Engineer: A tyrosine on a helix marks this site on MSS4, a molluscan guanine nucleotide exchange factor.

The target is MAESGATPVGDDVSAFYDLVENGKNKTSIYCQRCRSLVLSPNNATLVEKEFYLPYMFKKKVETQPTEGEDLKAFWLVKDMYTFDNVGFSNTVDSIKYLICADCEIGPIGWHNITDKKSFYIAVERVRHE

The starting minibinder is MERLRRRLRLYARFAKEIPDPEIKERILRILDVAESNENDPEILQEALDELEDLILDSDVPFIFYFYRDQ

A model of the two together, with the target as the first chain:
Amino acid sequence: MAESGATPVGDDVSAFYDLVENGKNKTSIYCQRCRSLVLSPNNATLVEKEFYLPYMFKKKVETQPTEGEDLKAFWLVKDMYTFDNVGFSNTVDSIKYLICADCEIGPIGWHNITDKKSFYIAVERVRHE
Amino acid sequence: MERLRRRLRLYARFAKEIPDPEIKERILRILDVAESNENDPEILQEALDELEDLILDSDVPFIFYFYRDQ
């Protein structure tokens, strides 16, 4: 088996079921760095979706990010106005990355512009309180 | 009605900072229609829908504070 050099992989959604109440996020969701409020309780659904998410960038991305991890657990939001505070990057291969509105660092999530009603926040890139 | 106007003001602030003149001009034209019809919630909502499509389909980064609970 060839296992060296594998992309890091996040936890399955089952690791996060205690964050869900009545099918939605039980807690507020905050930026890990500056604690900006991203989502209030009862606004997003927990979904399993595999997506490669880069580790770090600012709101403008000059080239495609090269380092990151495959994440599997996301908060799905269907209307961008549901967020309390959020930023979006420039578009890279049909993807806008979501970032913290206050510190402008991310990515904390992603949005495919061809799927207009789906905005994803990575469960492992945010704080739940 | 105030919610719709607040969202439109976010786009007005955003438009001032956009370096892409074509995107900026389109945002300003949509906002001008909304301003001219400021008491018509259907026209304001249509303007917001059009602004959302334009921004998400464009190659321009943006930052929005849709609501602050502090």

How does E52V+I63E fare?

Analyst: It ranks lower. All structures and binding outcomes here are a model's predictions, not measurements. Neither the start nor this mutant, altered in the binder's third helix and strand, has a reliable pose, so contacts offer no explanation.

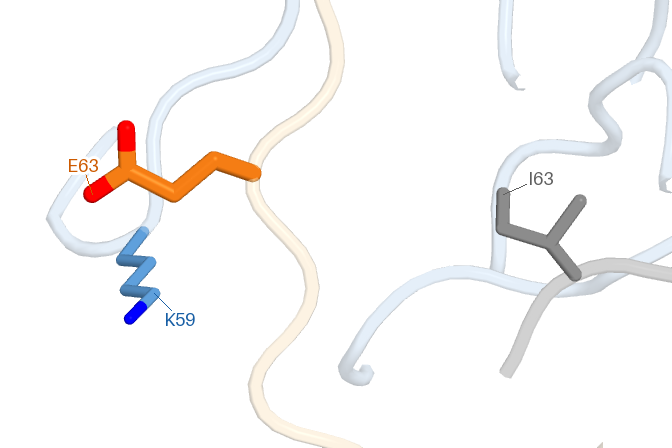
I63E near target Lys59, with the old binder overlaid on the new pose; close-ups show old side chains gray, new ones orange and target residues blue. Dashes in these pictures mark polar contacts in a single prediction; the text follows the consensus of the predictions, so the two can differ.

Engineer: And L56D+F64V?

Analyst: This comes out behind in the prediction. The third helix trades a hydrophobic side chain for a charge and the strand loses a ring, but the binding mode remains uncertain.

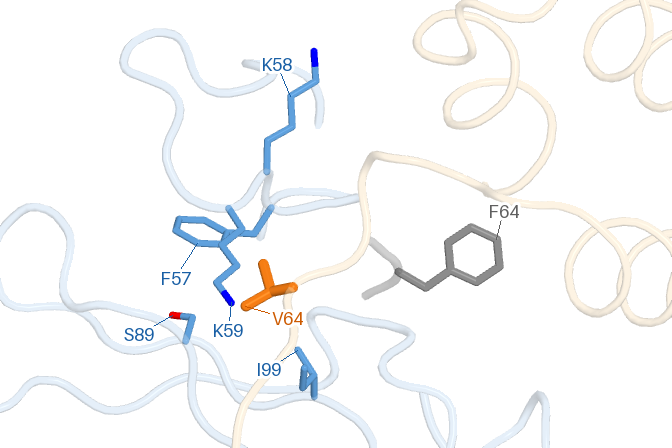
F64V near target Phe57, Lys59 and Ile99, with the old binder overlaid on the new pose.

Engineer: What about V60I+D69E?

Analyst: The ranking hardly moves. Both loop substitutions are conservative, and neither settles the pose.

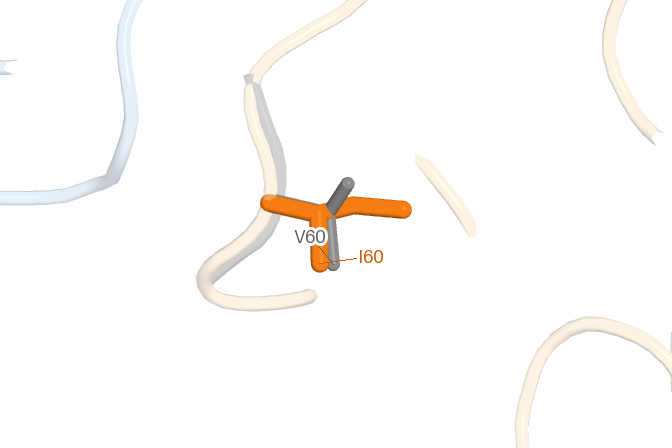
V60I, with no target residue close enough to draw.

Engineer: R7Y+D59N+P61T?

Analyst: It ranks higher and becomes the template, the design later substitutions build on. A defined pose appears. Binder Tyr7, in the first helix, rests against target Tyr81 and hydrogen-bonds to its backbone. In the binder's loop, Asn59 hydrogen-bonds to the target's Thr91 backbone, while Thr61 lies against target Lys59 and Ser89. Any of the three could be responsible.

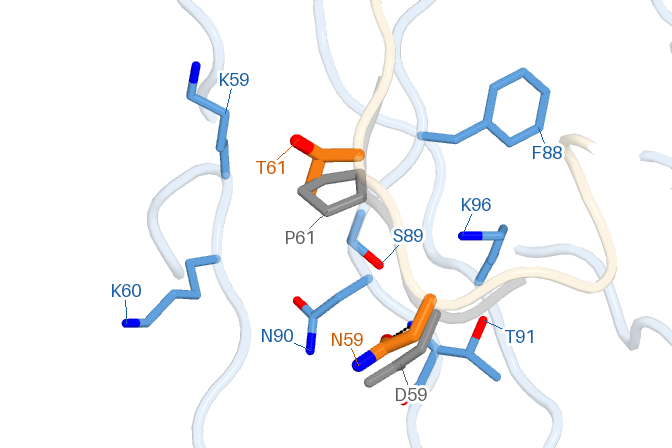
P61T and D59N near target Lys59, Ser89 and Thr91.

Engineer: What does F62G+F64I+F66W do?

Analyst: It is less likely to bind, by the model. The template's three phenylalanines pair their backbones with target Phe88, Val86 and Asp84, and the latter two rings cover target Met80. The mutant has no dependable pose. Glycine may loosen the strand, or the other replacements may fit poorly.

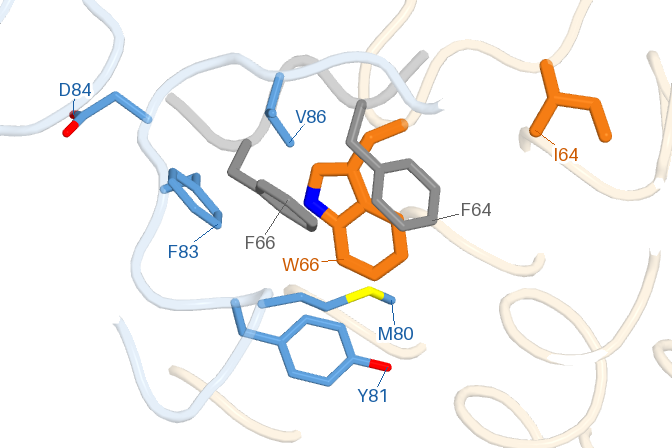
F66W and F64I near target Met80, Tyr81 and Val86, overlaid on the earlier pose.

Engineer: Y11S+R68K?

Analyst: The pair is computed to be unfavorable, and the pose becomes uncertain. Tyr11, in the binder's first helix, had packed against and hydrogen-bonded to target Tyr81, while loop residue Arg68 had a salt bridge to target Asp102. Serine lacks the ring, and lysine keeps the charge but changes its geometry.

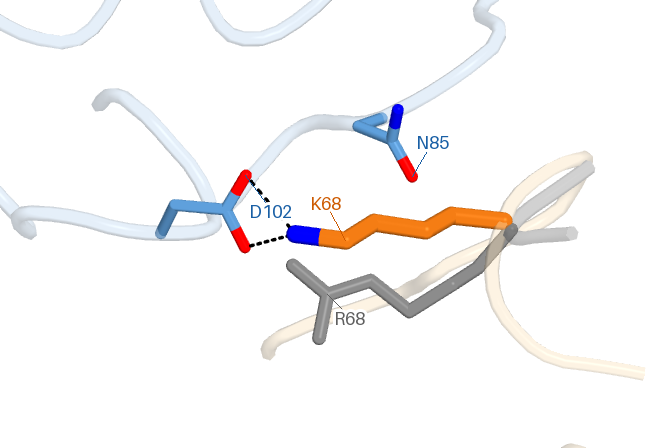
R68K near target Asn85 and Asp102.

Engineer: How about T61M+F64W+Y65R?

Analyst: It comes out level, so the template stays. Binder Met61 adds contact with target Phe57. Trp64 keeps the strand pairing but shifts from target Met80 to Tyr81 and Val86. Arg65 retains the tyrosine's contacts with target Ala101 and adds a salt bridge to Asp102. These extra contacts bring no net predicted gain.

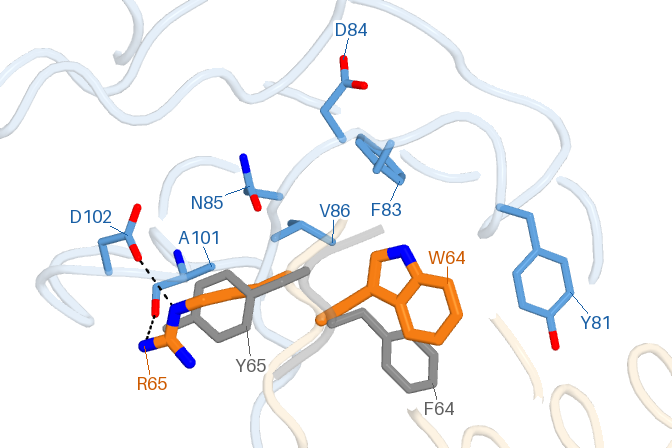
F64W and Y65R near target Tyr81, Val86, Ala101 and Asp102.

Engineer: And L48Y+D53Y, in the third helix?

Analyst: That ranks lower, with no clear pose. Binder Leu48 had a backbone hydrogen bond to target Tyr81, and Asp53 a salt bridge to target Lys116. The added bulk or the missing charge could be the cost.

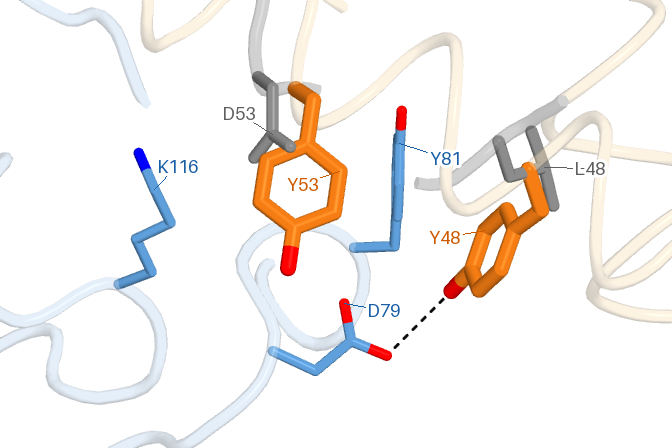
L48Y and D53Y near target Asp79, Tyr81 and Lys116.

Engineer: E52Y+I55V+D57Q, in the same helix?

Analyst: The prediction is about unchanged, and the template stands. Binder Glu52 sat near the like charge of target Asp79. Tyrosine removes that, lies against target Met80, Tyr81 and Phe119, and hydrogen-bonds to the target backbone. Binder Gln57 bonds to target Ile113's backbone, while position 55 still only grazes target Lys96. The contacts don't explain the tie.

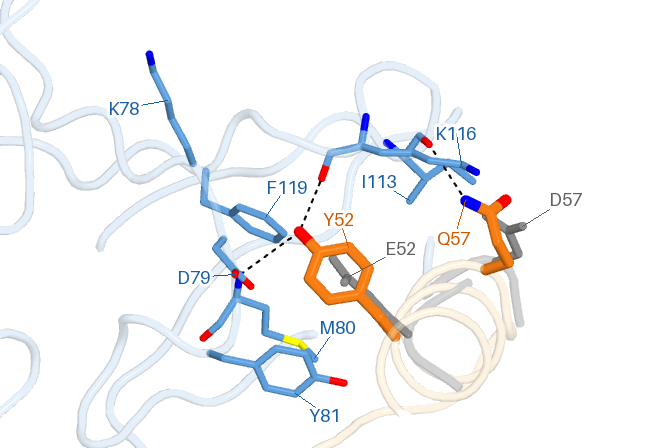
E52Y and D57Q near target Met80, Tyr81, Ile113 and Phe119.

Engineer: R3I+L56I+D57V?

Analyst: By the model, binding is less likely, and the pose is unresolved. Binder Arg3 and Asp57 had little contact, but Leu56 nestled among target Met80, Phe88, His111 and Phe119. Isoleucine may fit that hydrophobic patch poorly, and beta-branched residues at 56 and 57 could also weaken the helix.

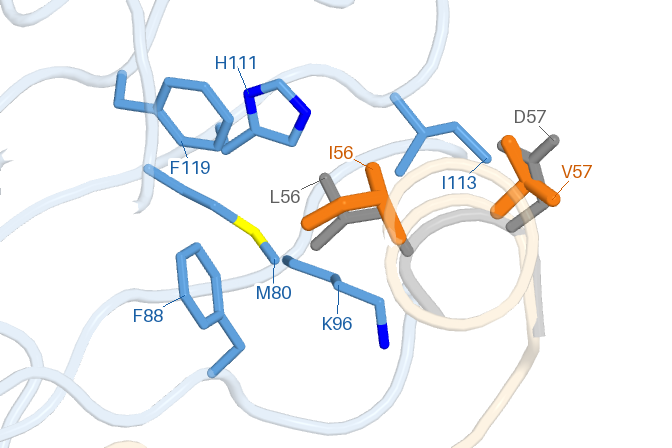
L56I and D57V near target Met80, Phe88, Ile113 and Phe119.

Engineer: What of Y11I+R68K?

Analyst: It falls behind in the prediction, without a trustworthy pose. Isoleucine is hydrophobic but cannot make binder Tyr11's hydrogen bond to target Tyr81. Since R68K also accompanied Y11S, the lysine could account for both losses.

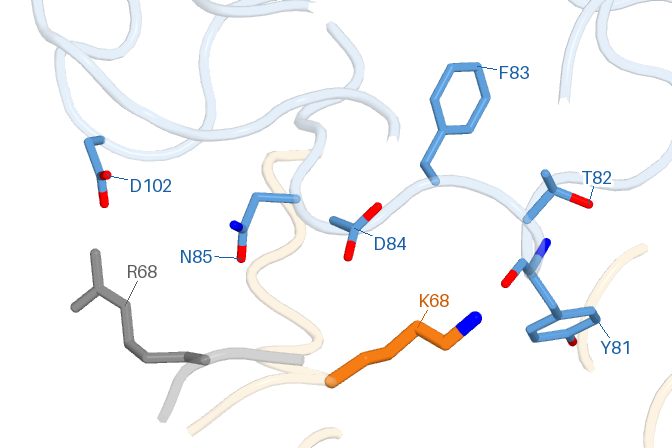
R68K near target Asn85 and Asp102, overlaid on the earlier pose.

Engineer: Y7E+Y11F+Y65R?

Analyst: This one ranks lower and has no settled pose. Of the binder tyrosines against target Tyr81, one loses its ring and the other its hydroxyl. Arg65 was tolerated in an earlier combination, so I suspect the first helix.

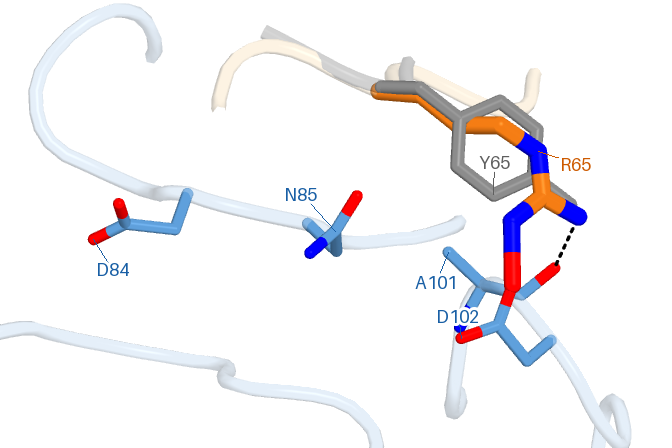
Y65R near target Ala101 and Asp102.

Engineer: And Y7L+L56A+F66W?

Analyst: The combination is computed to be unfavorable, leaving the pose uncertain. Leucine cannot make binder Tyr7's side-chain hydrogen bond, alanine probably underfills the patch around target Phe88, and tryptophan may crowd target Met80 and Tyr81. Their effects cannot be separated.

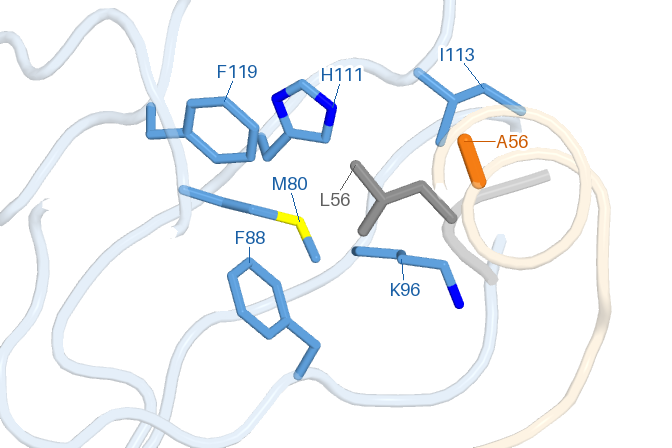
L56A near target Met80, Phe88, His111 and Phe119.

Engineer: I55V+D57G?

Analyst: It comes out ahead in the prediction and becomes the template. Binder Val55 still brushes target Lys96, and Gly57 only skims target Lys96 and Ile113, so contacts explain little. Glycine might ease the turn out of the helix, but it is not tested alone.

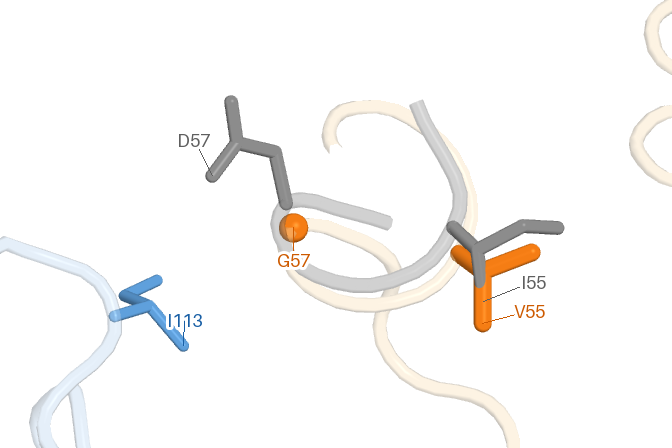
D57G and I55V near target Ile113.

Engineer: D53S+F64M?

Analyst: It ranks about the same and is not kept. Binder Ser53 gives up the salt bridge to target Lys116. Met64 loses packing on target Met80 and Phe88 but keeps its backbone pairing with Val86, while binder Leu56 gains contact with target His111. Neither lost interaction seems essential here.

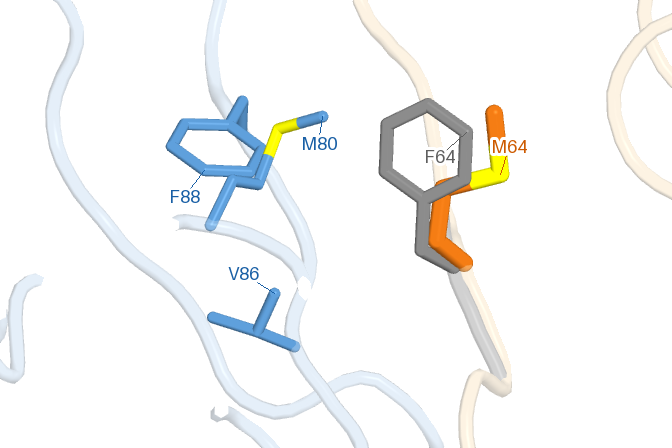
F64M near target Met80, Val86 and Phe88.

Engineer: What happens with I63Y+Y65R+F66P?

Analyst: It ranks far higher and is the new template. On the binder's strand, Tyr63 keeps contact with target Ala101 and reaches Glu104 with a hydrogen bond. Arg65 turns a hydrogen bond with target Asp102 into a salt bridge. Pro66, lacking an amide hydrogen, loses the backbone bond to target Asp84 but rests against it and Phe83. Binder Phe64 gains packing on target Tyr81 and Val86, and binder Glu52 pairs with target Lys117. Polar donors plausibly suit this acidic loop, though credit belongs to the set.

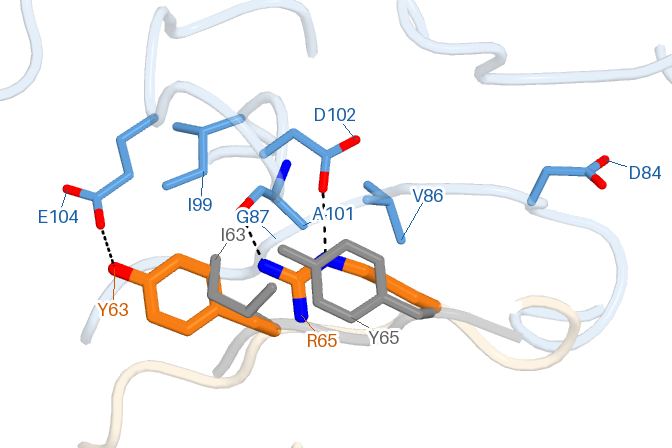
I63Y and Y65R near target Ile99, Ala101, Asp102 and Glu104.

Engineer: And I23V+E52A?

Analyst: Binding is more likely, by the model, so both are kept. Val23, in the binder's second helix, makes no lasting target contact. Ala52 gives up target Met80 and Lys117 to sit against Tyr81, which binder Leu48 now also engages. Binder Asp53 loses its salt bridge, and Phe62 and Pro66 shed some packing. The smaller side chain may let the helix settle closer, though Val23 could contribute.

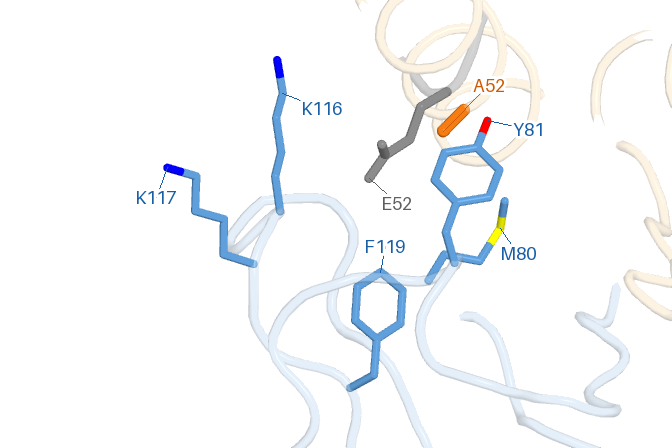
E52A near target Met80, Tyr81 and Lys117.

Engineer: Which design is best overall?

Analyst: That last mutant, which ranks far above the start and has a confidently predicted interface. It carries R7Y+I23V+E52A+I55V+D57G+D59N+P61T+I63Y+Y65R+F66P.

Its sequence is MERLRRYLRLYARFAKEIPDPEVKERILRILDVAESNENDPEILQEALDELADLVLGSNVTFYFRPYRDQ

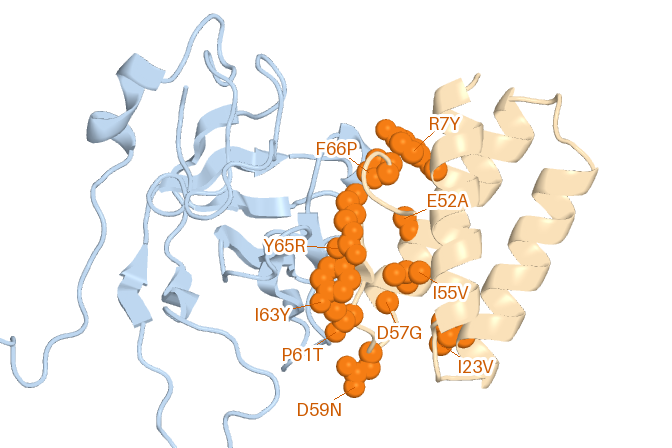
The final complex, with the target pale blue, the binder pale orange and side chains that differ from the start as orange spheres.

Engineer: So what does this target want?

Analyst: The predictions favor surrounding target Tyr81 with binder tyrosines at 7 and 11, Leu48 and a small residue at 52. They favor leucine at 56 against target Met80, Phe88 and Phe119, and a strand whose Phe62 and Phe64 pair with target Phe88 and Val86. Position 64 also tolerates tryptophan or methionine in the combinations seen. The preceding loop hydrogen-bonds to target Thr91 and Lys96, while binder Tyr63, Arg65 and Arg68 suit the stretch from target Ile99 to Glu104.

Since substitutions always come in groups, the cautions are inferences. The predictions disfavor mutants that replace binder Tyr7, Tyr11, Leu56 or Arg68, or that put glycine at 62, tryptophan at 66, or tyrosines at 48 and 53 together. Extra contacts alone do not ensure a higher rank.